Designing a nanobody against a DUF1433 protein

The target is a DUF1433 domain-containing protein from the Bacillus cereus group.

Target sequence: MNNKTNEEKEIVAKAEEVTIKYFKEREELDVVITGHEFSPNDFQTVFIDGHVKGDKSKTFGVGIEYGGGEYNISSRSYSKSLKLKE

Starting nanobody, numbered sequentially along the chain: QVQLVEYGGGSVQAGGYLRLSCVASGSTLRILVAGWYRQAPGKERELVASIYSNGNTKYADSVKGRFTISRDNAKNTVYLQMNSLKPEDTAVYYCAAVALLSRRVSYWGQGTQVTVSS

Folding the sequences together gives this model.
């Protein structure tokens, strides 16, 4: 109970950090995190939602797979207005 | 509304192989992660293999090196190639997936029986 809740908070914090770092370093974008959602089942994935700082229409959702001790981006989805580098 | 249907189950002798298919149907969809579970009589359902939108895969230790999960996005299909089958692999195999438009729910197929005889 308390340990699981604290574990989930740590997972979210690290997943948010990886997400912010990805956008800053790879896409040169500052982002605002708006929420998270754990996947069902044993897929060990948390979805991190947000938008580009200063433009709420440029939204994203990033899946972060955490079950191997590393935090890996496993999926990315974007609103049509959000243009990313190749 | 995603529907998943498993194909390819059957009976095979130990050492043999089977290839399972999981065909997703419904509206245009994007599967973020999919996996194969199995459940043997008297046991809990276990995740056997998973595949993520980025192509990464994970396997249960009991099947590493023998099973390969893959996907064909054009066909909305997830596969499980099962080689070097053992009697311990006997189970009902279920496909499960999480889709972009409904990330809070998992979709499940009805299952396909795999029986490995010695």
């Amino acid at each position: 109970m308390n340990n699981k809740t604290n574990e989930e908070k740590e997972i979210v914090a690290k997943a948010e950090e990886v997400t912010i770092k990805y956008f800053k370093e790879r896409e040169e974008l500052d982002v605002v995190i708006t929420g998270h959602e754990f996947s069902p089942n044993d897929f060990q994935t948390v979805f991190i939602d947000g938008h580009v700082k200063g433009d709420k229409s440029k939204t994203f959702g990033v899946g972060i797979e955490y079950g191997g001790g590393e935090y890996n981006i496993s999926s990315r989805s974007y609103s049509k207005s959000l243009k990313l580098k190749e | 509304q995603v529907q998943l249907v498993e194909y390819g189950g059957g009976s095979v002798q130990a050492g043999g192989y089977l290839r399972l298919s999981c065909v997703a149907s419904g509206s245009t969809l994007r599967i973020l992660v999919a996996g194969w579970y199995r459940q043997a009589p008297g046991k809990e359902r276990e995740l056997v293999a998973s595949i993520y939108s980025n192509g990464n895969t994970k396997y249960a230790d009991s099947v590493k090196g023998r099973f390969t999960i893959s996907r064909d996005n054009a066909k909305n299909t997830v596969y499980l190639q099962m080689n070097s089958l053992k009697p311990e692999d006997t189970a009902v195999y279920y496909c499960a997936a999480v889709a972009l438009l409904s990330r809070r729910v998992s979709y499940w197929g009805q299952g396909t029986q795999v029986t490995v005889s010695s």

All structures and binding effects described here come from computation, not from measurement.

The first mutant changes Tyr52 to Leu in the binder's CDR2 loop, and it is predicted to bind far more weakly. The tyrosine hydrogen-bonds to the backbone of target Phe43 and lies against target Glu65 and Ser74. With leucine, the binder cannot be placed reliably on the target. A leucine side chain cannot form hydrogen bonds, which suggests that this site needs a polar group.

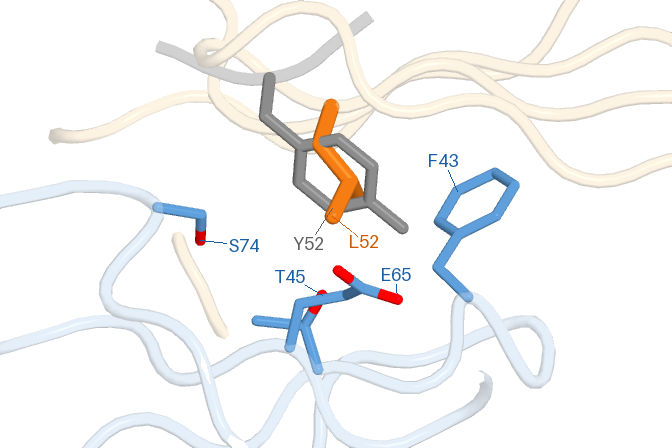
Binder Tyr52 to Leu, with the old side chain in gray, the new one in orange, and target Phe43, Thr45, Glu65 and Ser74 in blue. Here and below, any dashes link polar atoms that lie close in one sampled model; the text follows the consensus of the predictions, so the two can differ.

Changing Leu32 to Tyr in CDR1, again in the starting design, gives a large predicted loss. Leucine rests against the ring of target Phe47, whereas the mutant yields no trustworthy model of the complex. The longer, rigid tyrosine may not fit the space beside that ring.

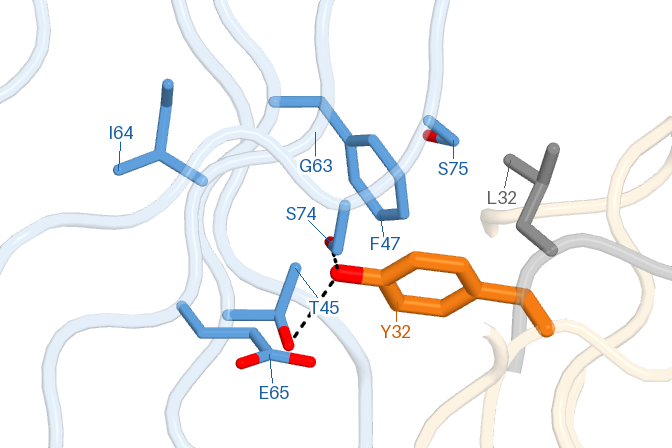
Binder Leu32 to Tyr, among target residues including Thr45, Phe47, Glu65 and Ser75.

At the same binder position, Leu32 to Met ranks far worse than the starting design. Again the binding arrangement is uncertain, so there are no new contacts to inspect. Methionine is hydrophobic too, but unbranched and more flexible, so the contact with target Phe47 probably depends on shape as well as nonpolar character.

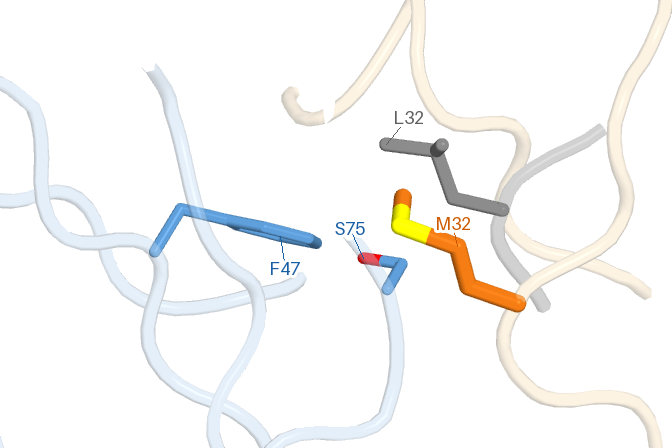
Binder Leu32 to Met, beside target Phe47 and Ser75.

The next mutant changes Ala96 to Val at the base of CDR3, and it comes out ahead in the prediction. Alanine only grazes target Asn41 and Phe43, while valine's extra methyl groups let it pack against Phe43. Binder Tyr37, in the framework, also gains a hydrogen bond to target Asp42. Filling a small gap beside the aromatic ring is a likely reason for the gain. This mutant becomes the best design so far.

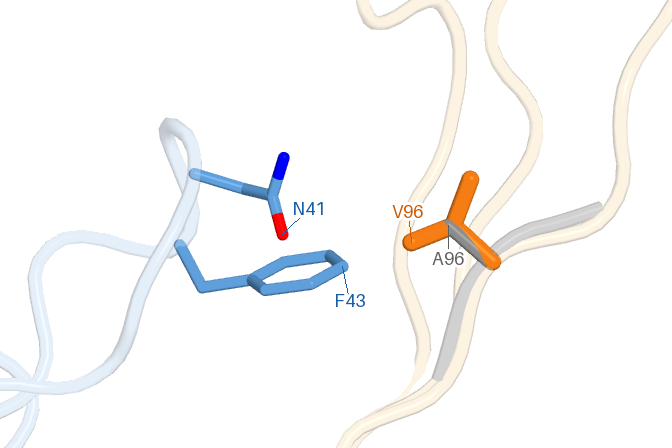
Binder Ala96 to Val, with target Asn41 and Phe43.

With Val96 in place, changing Val98 to Trp in CDR3 sends computed binding sharply down. Valine at position 98 contacts target Pro40, Phe43 and Phe47. Tryptophan keeps the phenylalanines and trades Pro40 for target Ser39 and Thr45, but the binder shifts. CDR2 finds new hydrogen bonds to target Gln44 and Glu65, while binder Leu32 leaves target Phe47, and binder Tyr37 loses target Asn41 and the Asp42 backbone. The bulky ring seems to make room for itself at the expense of the wider interface.

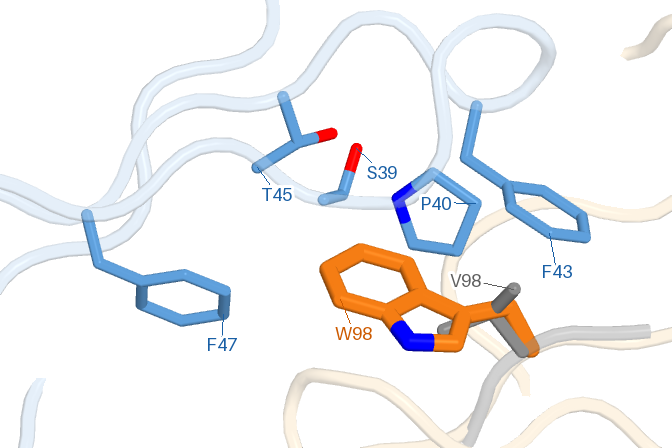
Binder Val98 to Trp, with the old binder laid onto the new pose, near target Ser39, Pro40, Phe43, Thr45 and Phe47.

In CDR1, Gly35 to Phe falls far behind in the prediction. Glycine makes only slight contact with target Phe43, and the mutant has no dependable placement on the target. There may simply be no room here for a ring, so a sparse contact need not signal a cavity waiting to be filled.

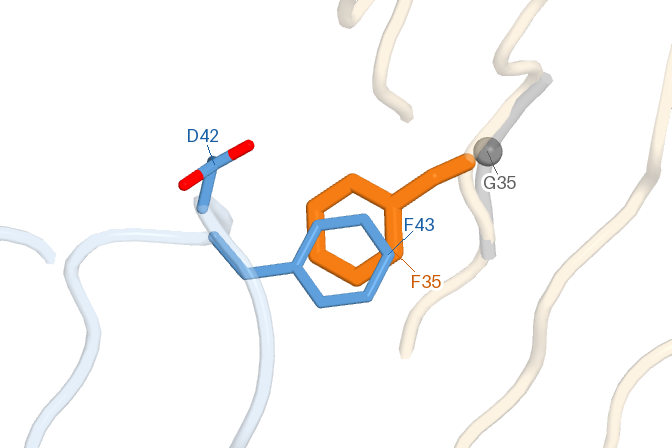
Binder Gly35 to Phe, laid onto the earlier design's pose, with target Asp42 and Phe43.

Changing binder Leu32 to Ile leaves computed binding about the same. Isoleucine keeps the contact with target Phe47 and also reaches target Ser75. Binder Asn56 and Lys58 gain hydrogen bonds to target Glu65 and the Tyr66 backbone, respectively, while binder Tyr37 loses its bond to the side chain of target Asp42. The site appears to accept a branched hydrophobic residue of leucine's size, but with no clear gain, Leu32 stays.

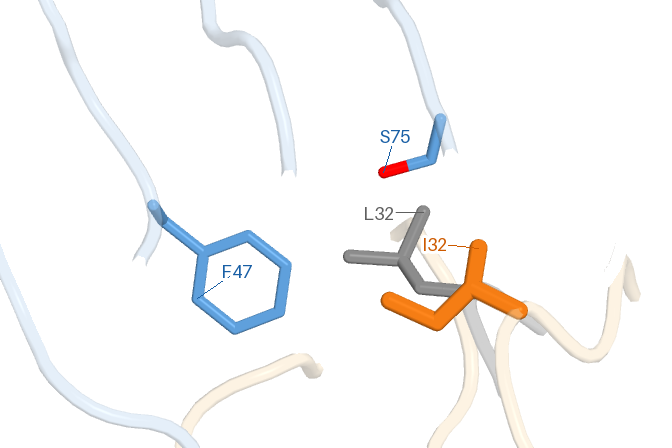
Binder Leu32 to Ile, beside target Phe47 and Ser75.

One residue along CDR1, the Val33 to Ile mutant is predicted to bind more tightly. Valine contacts target Phe43, and isoleucine, longer by one carbon, holds that contact while extending to target Thr45. The benefit plausibly comes from covering more surface without disturbing neighboring contacts. The best design so far now carries Ile33 and Val96.

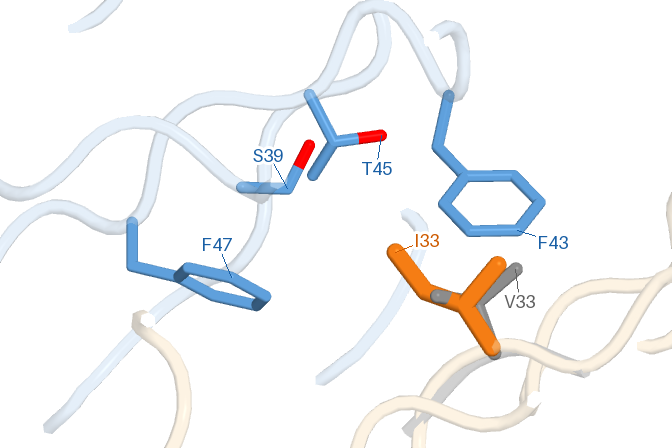
Binder Val33 to Ile, with target Ser39, Phe43, Thr45 and Phe47.

In CDR3, Arg104 to Gly makes little difference to the prediction. The arginine lies against target Glu37, and glycine instead hydrogen-bonds to that residue through its backbone. Binder Arg30 loses its bond to the backbone of target Arg76. The long side chain at position 104 seems dispensable, but the change is not kept.

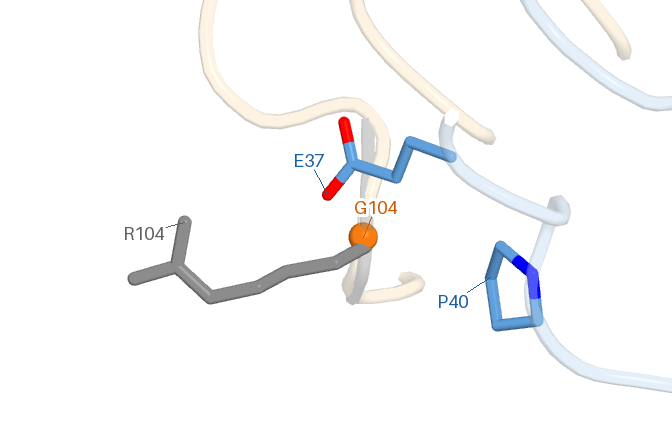
Binder Arg104 to Gly, with target Glu37 and Pro40.

Changing Tyr52 to Gln in CDR2 brings a predicted gain. Glutamine still lies against target Glu65 and Ser74, but replaces the hydrogen bond to the target's Phe43 backbone with bonds to its Thr45 and Ser74. Elsewhere, binder Tyr37 settles against target Phe43, and binder Lys58 bonds to the backbone of target Tyr66. An amide can both donate and accept hydrogen bonds, which suits hydroxyl-bearing neighbors. Together with the leucine result, this suggests that hydrogen bonding matters more here than a ring does. Gln52 joins Ile33 and Val96 in the best design so far.

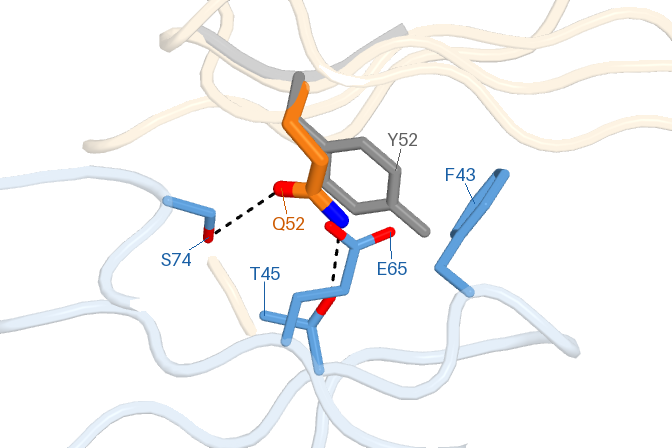
Binder Tyr52 to Gln, with target Phe43, Thr45, Glu65 and Ser74.

The mutant with Arg103 to Ser in CDR3 ranks worse. Arginine forms salt bridges with target Glu37 and Asp49 and leans on target Phe47, whereas serine makes no lasting contact. Binder Arg104 takes over the contacts with Asp49 and Phe47, and target Ser77 loses binder Leu100 but gains a hydrogen bond from binder Arg30. This rearrangement apparently compensates only in part.

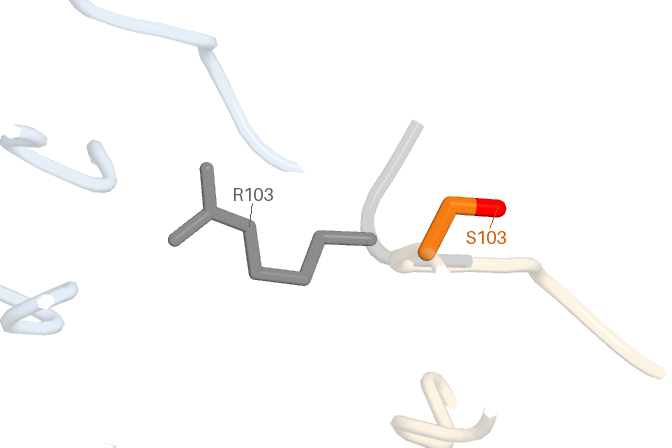
Binder Arg103 to Ser, with the old binder laid onto the new pose.

In CDR2, Ser53 to His comes out level with the best design so far in the prediction. Either residue touches target Ser75, so the larger ring finds no new partner, and binder Ser106 loses its contact with target Pro40. Ser53 is retained.

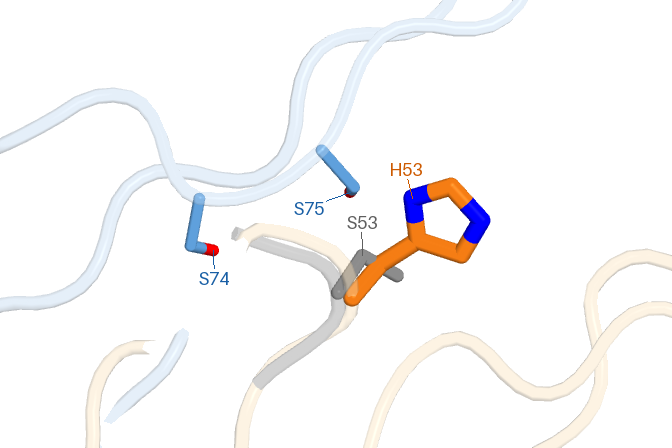
Binder Ser53 to His, beside target Ser74 and Ser75.

With binder Arg104 to Lys, computed binding is essentially unchanged. Lysine stays against target Glu37 but lacks the salt bridge that arginine makes with it in the best design so far. As with glycine, the result suggests that this side chain contributes little. The change is not carried forward.

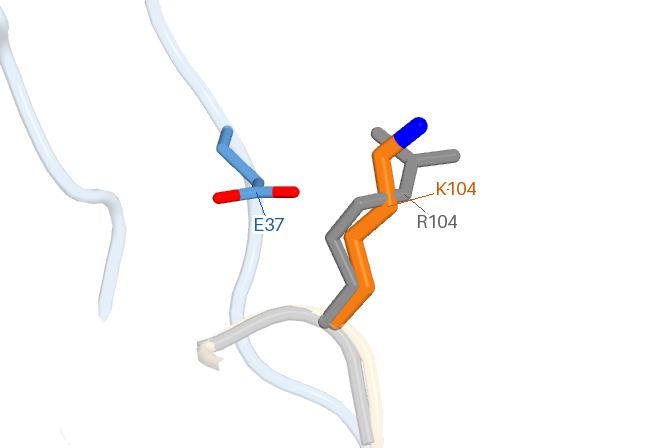
Binder Arg104 to Lys, beside target Glu37.

Changing binder Arg103 to Asn produces a large predicted loss. The short, neutral amide gives up the salt bridges to target Glu37 and Asp49 and only brushes target Phe47. Binder Arg104 again moves in on Asp49 and Phe47, while binder Lys58 and Leu100 lose the target's Tyr66 backbone and Ser77, respectively. Lost charge and reach probably underlie the drop, though the contacts do not clearly explain why asparagine fares worse than serine.

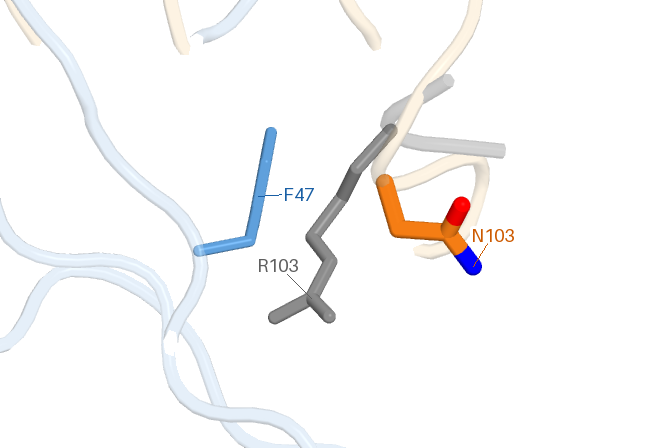
Binder Arg103 to Asn, with the old binder laid onto the new pose, near target Phe47.

In CDR1, the Leu32 to Asn mutant is predicted to bind much more weakly. Asparagine still touches target Phe47, but binder Arg30, Tyr37 and Leu100 lose their respective contacts with target Arg76, Phe43 and Ser77. Asparagine resembles leucine in outline, so its polarity is the likely problem: burying an amide against a phenyl ring costs it hydrogen bonds to water.

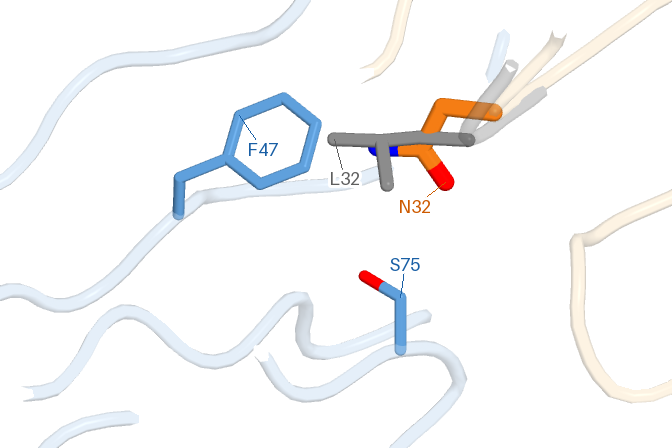
Binder Leu32 to Asn, beside target Phe47 and Ser75.

Changing binder Ile33 to Thr makes computed binding go down steeply. Threonine keeps target Phe43 but no longer reaches target Thr45. Binder Gln52 also lets go of Thr45 and bonds instead to the target backbone at Phe43 and Gln44, and the backbone of binder Ser53 bonds to target Glu65. Binder Arg30 and Tyr37 lose target Arg76 and Phe43. Since the similarly sized valine was tolerated in earlier designs, the hydroxyl probably adds to the cost of the shorter reach.

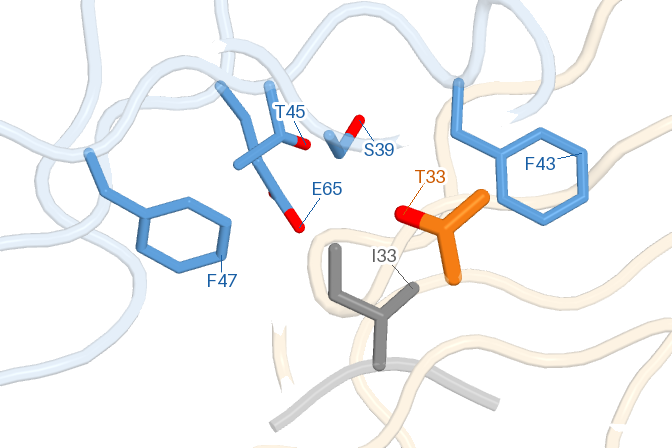
Binder Ile33 to Thr, with target Ser39, Phe43, Thr45, Phe47 and Glu65.

In CDR3, Val105 to Lys ranks about the same as the best design so far. Both side chains merely skim target Pro40, and the new charge finds no partner, while binder Tyr37 slips off target Phe43. The position appears peripheral, and valine stays.

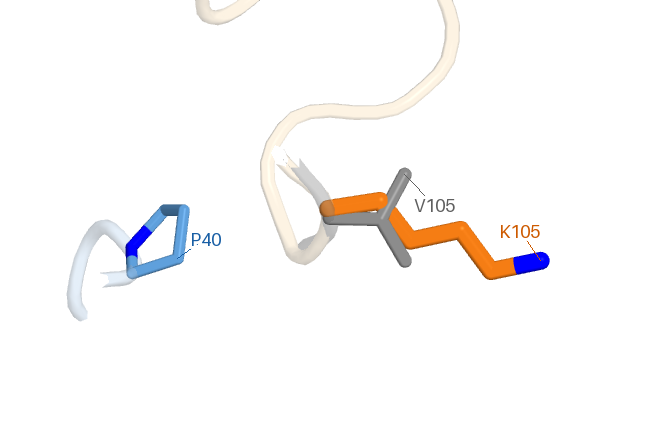
Binder Val105 to Lys, near target Pro40.

The mutant with binder Arg103 to Tyr comes out far behind in the prediction. Tyrosine is large enough to lie against target Glu37 and Phe47, but it cannot reproduce arginine's salt bridges to target Glu37 and Asp49. With serine, asparagine and tyrosine all ranking below arginine, positive charge is probably what this position must supply.

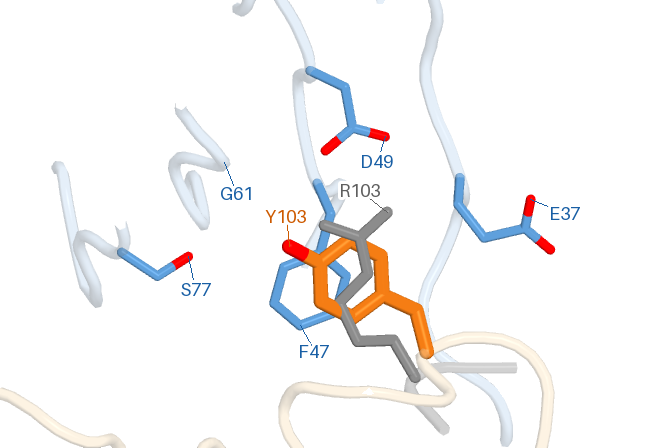
Binder Arg103 to Tyr, with target Glu37, Phe47, Asp49, Gly61 and Ser77.

The best design overall combines Val33 to Ile, Tyr52 to Gln and Ala96 to Val. It ranks far better than the starting nanobody, and its interface is modelled with confidence.

Final sequence: QVQLVEYGGGSVQAGGYLRLSCVASGSTLRILIAGWYRQAPGKERELVASIQSNGNTKYADSVKGRFTISRDNAKNTVYLQMNSLKPEDTAVYYCVAVALLSRRVSYWGQGTQVTVSS

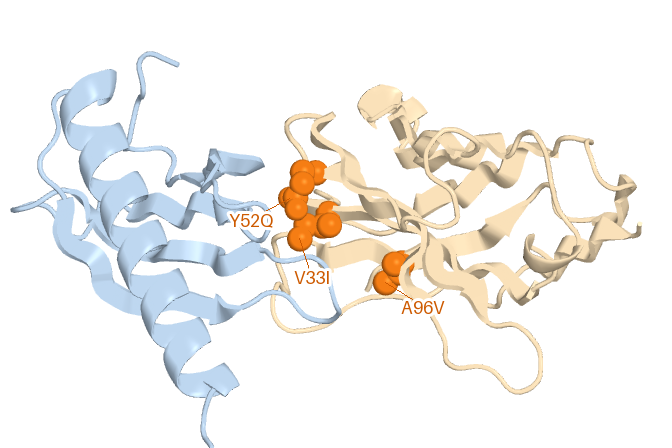
The final complex, with the target in pale blue, the binder in pale orange, and the changed binder side chains Ile33, Gln52 and Val96 as orange spheres.

Against this target, the predictions favor covering its Phe43 and Phe47 with branched hydrophobic side chains of modest size: Leu or Ile at binder position 32, Ile at 33, and Val at 96 and 98. Beside that patch they favor a hydrogen-bonding residue at binder position 52, with Gln the best of those tried, to meet target Thr45 and Ser74. They also favor Arg at 103, whose length and charge suit target Glu37 and Asp49. Binder Tyr37, Asn54 and Lys58 add polar contacts in the model, though they were never varied, while positions 53, 104 and 105 tolerate the changes tried.

The predictions argue against large aromatic residues at binder positions 32, 35 and 98, methionine at 32, polar residues at 32 and 33, leucine at 52, and removing the charge at 103. Around the target's phenylalanines, they reward adding a carbon or two where there is room, and penalize adding a whole ring.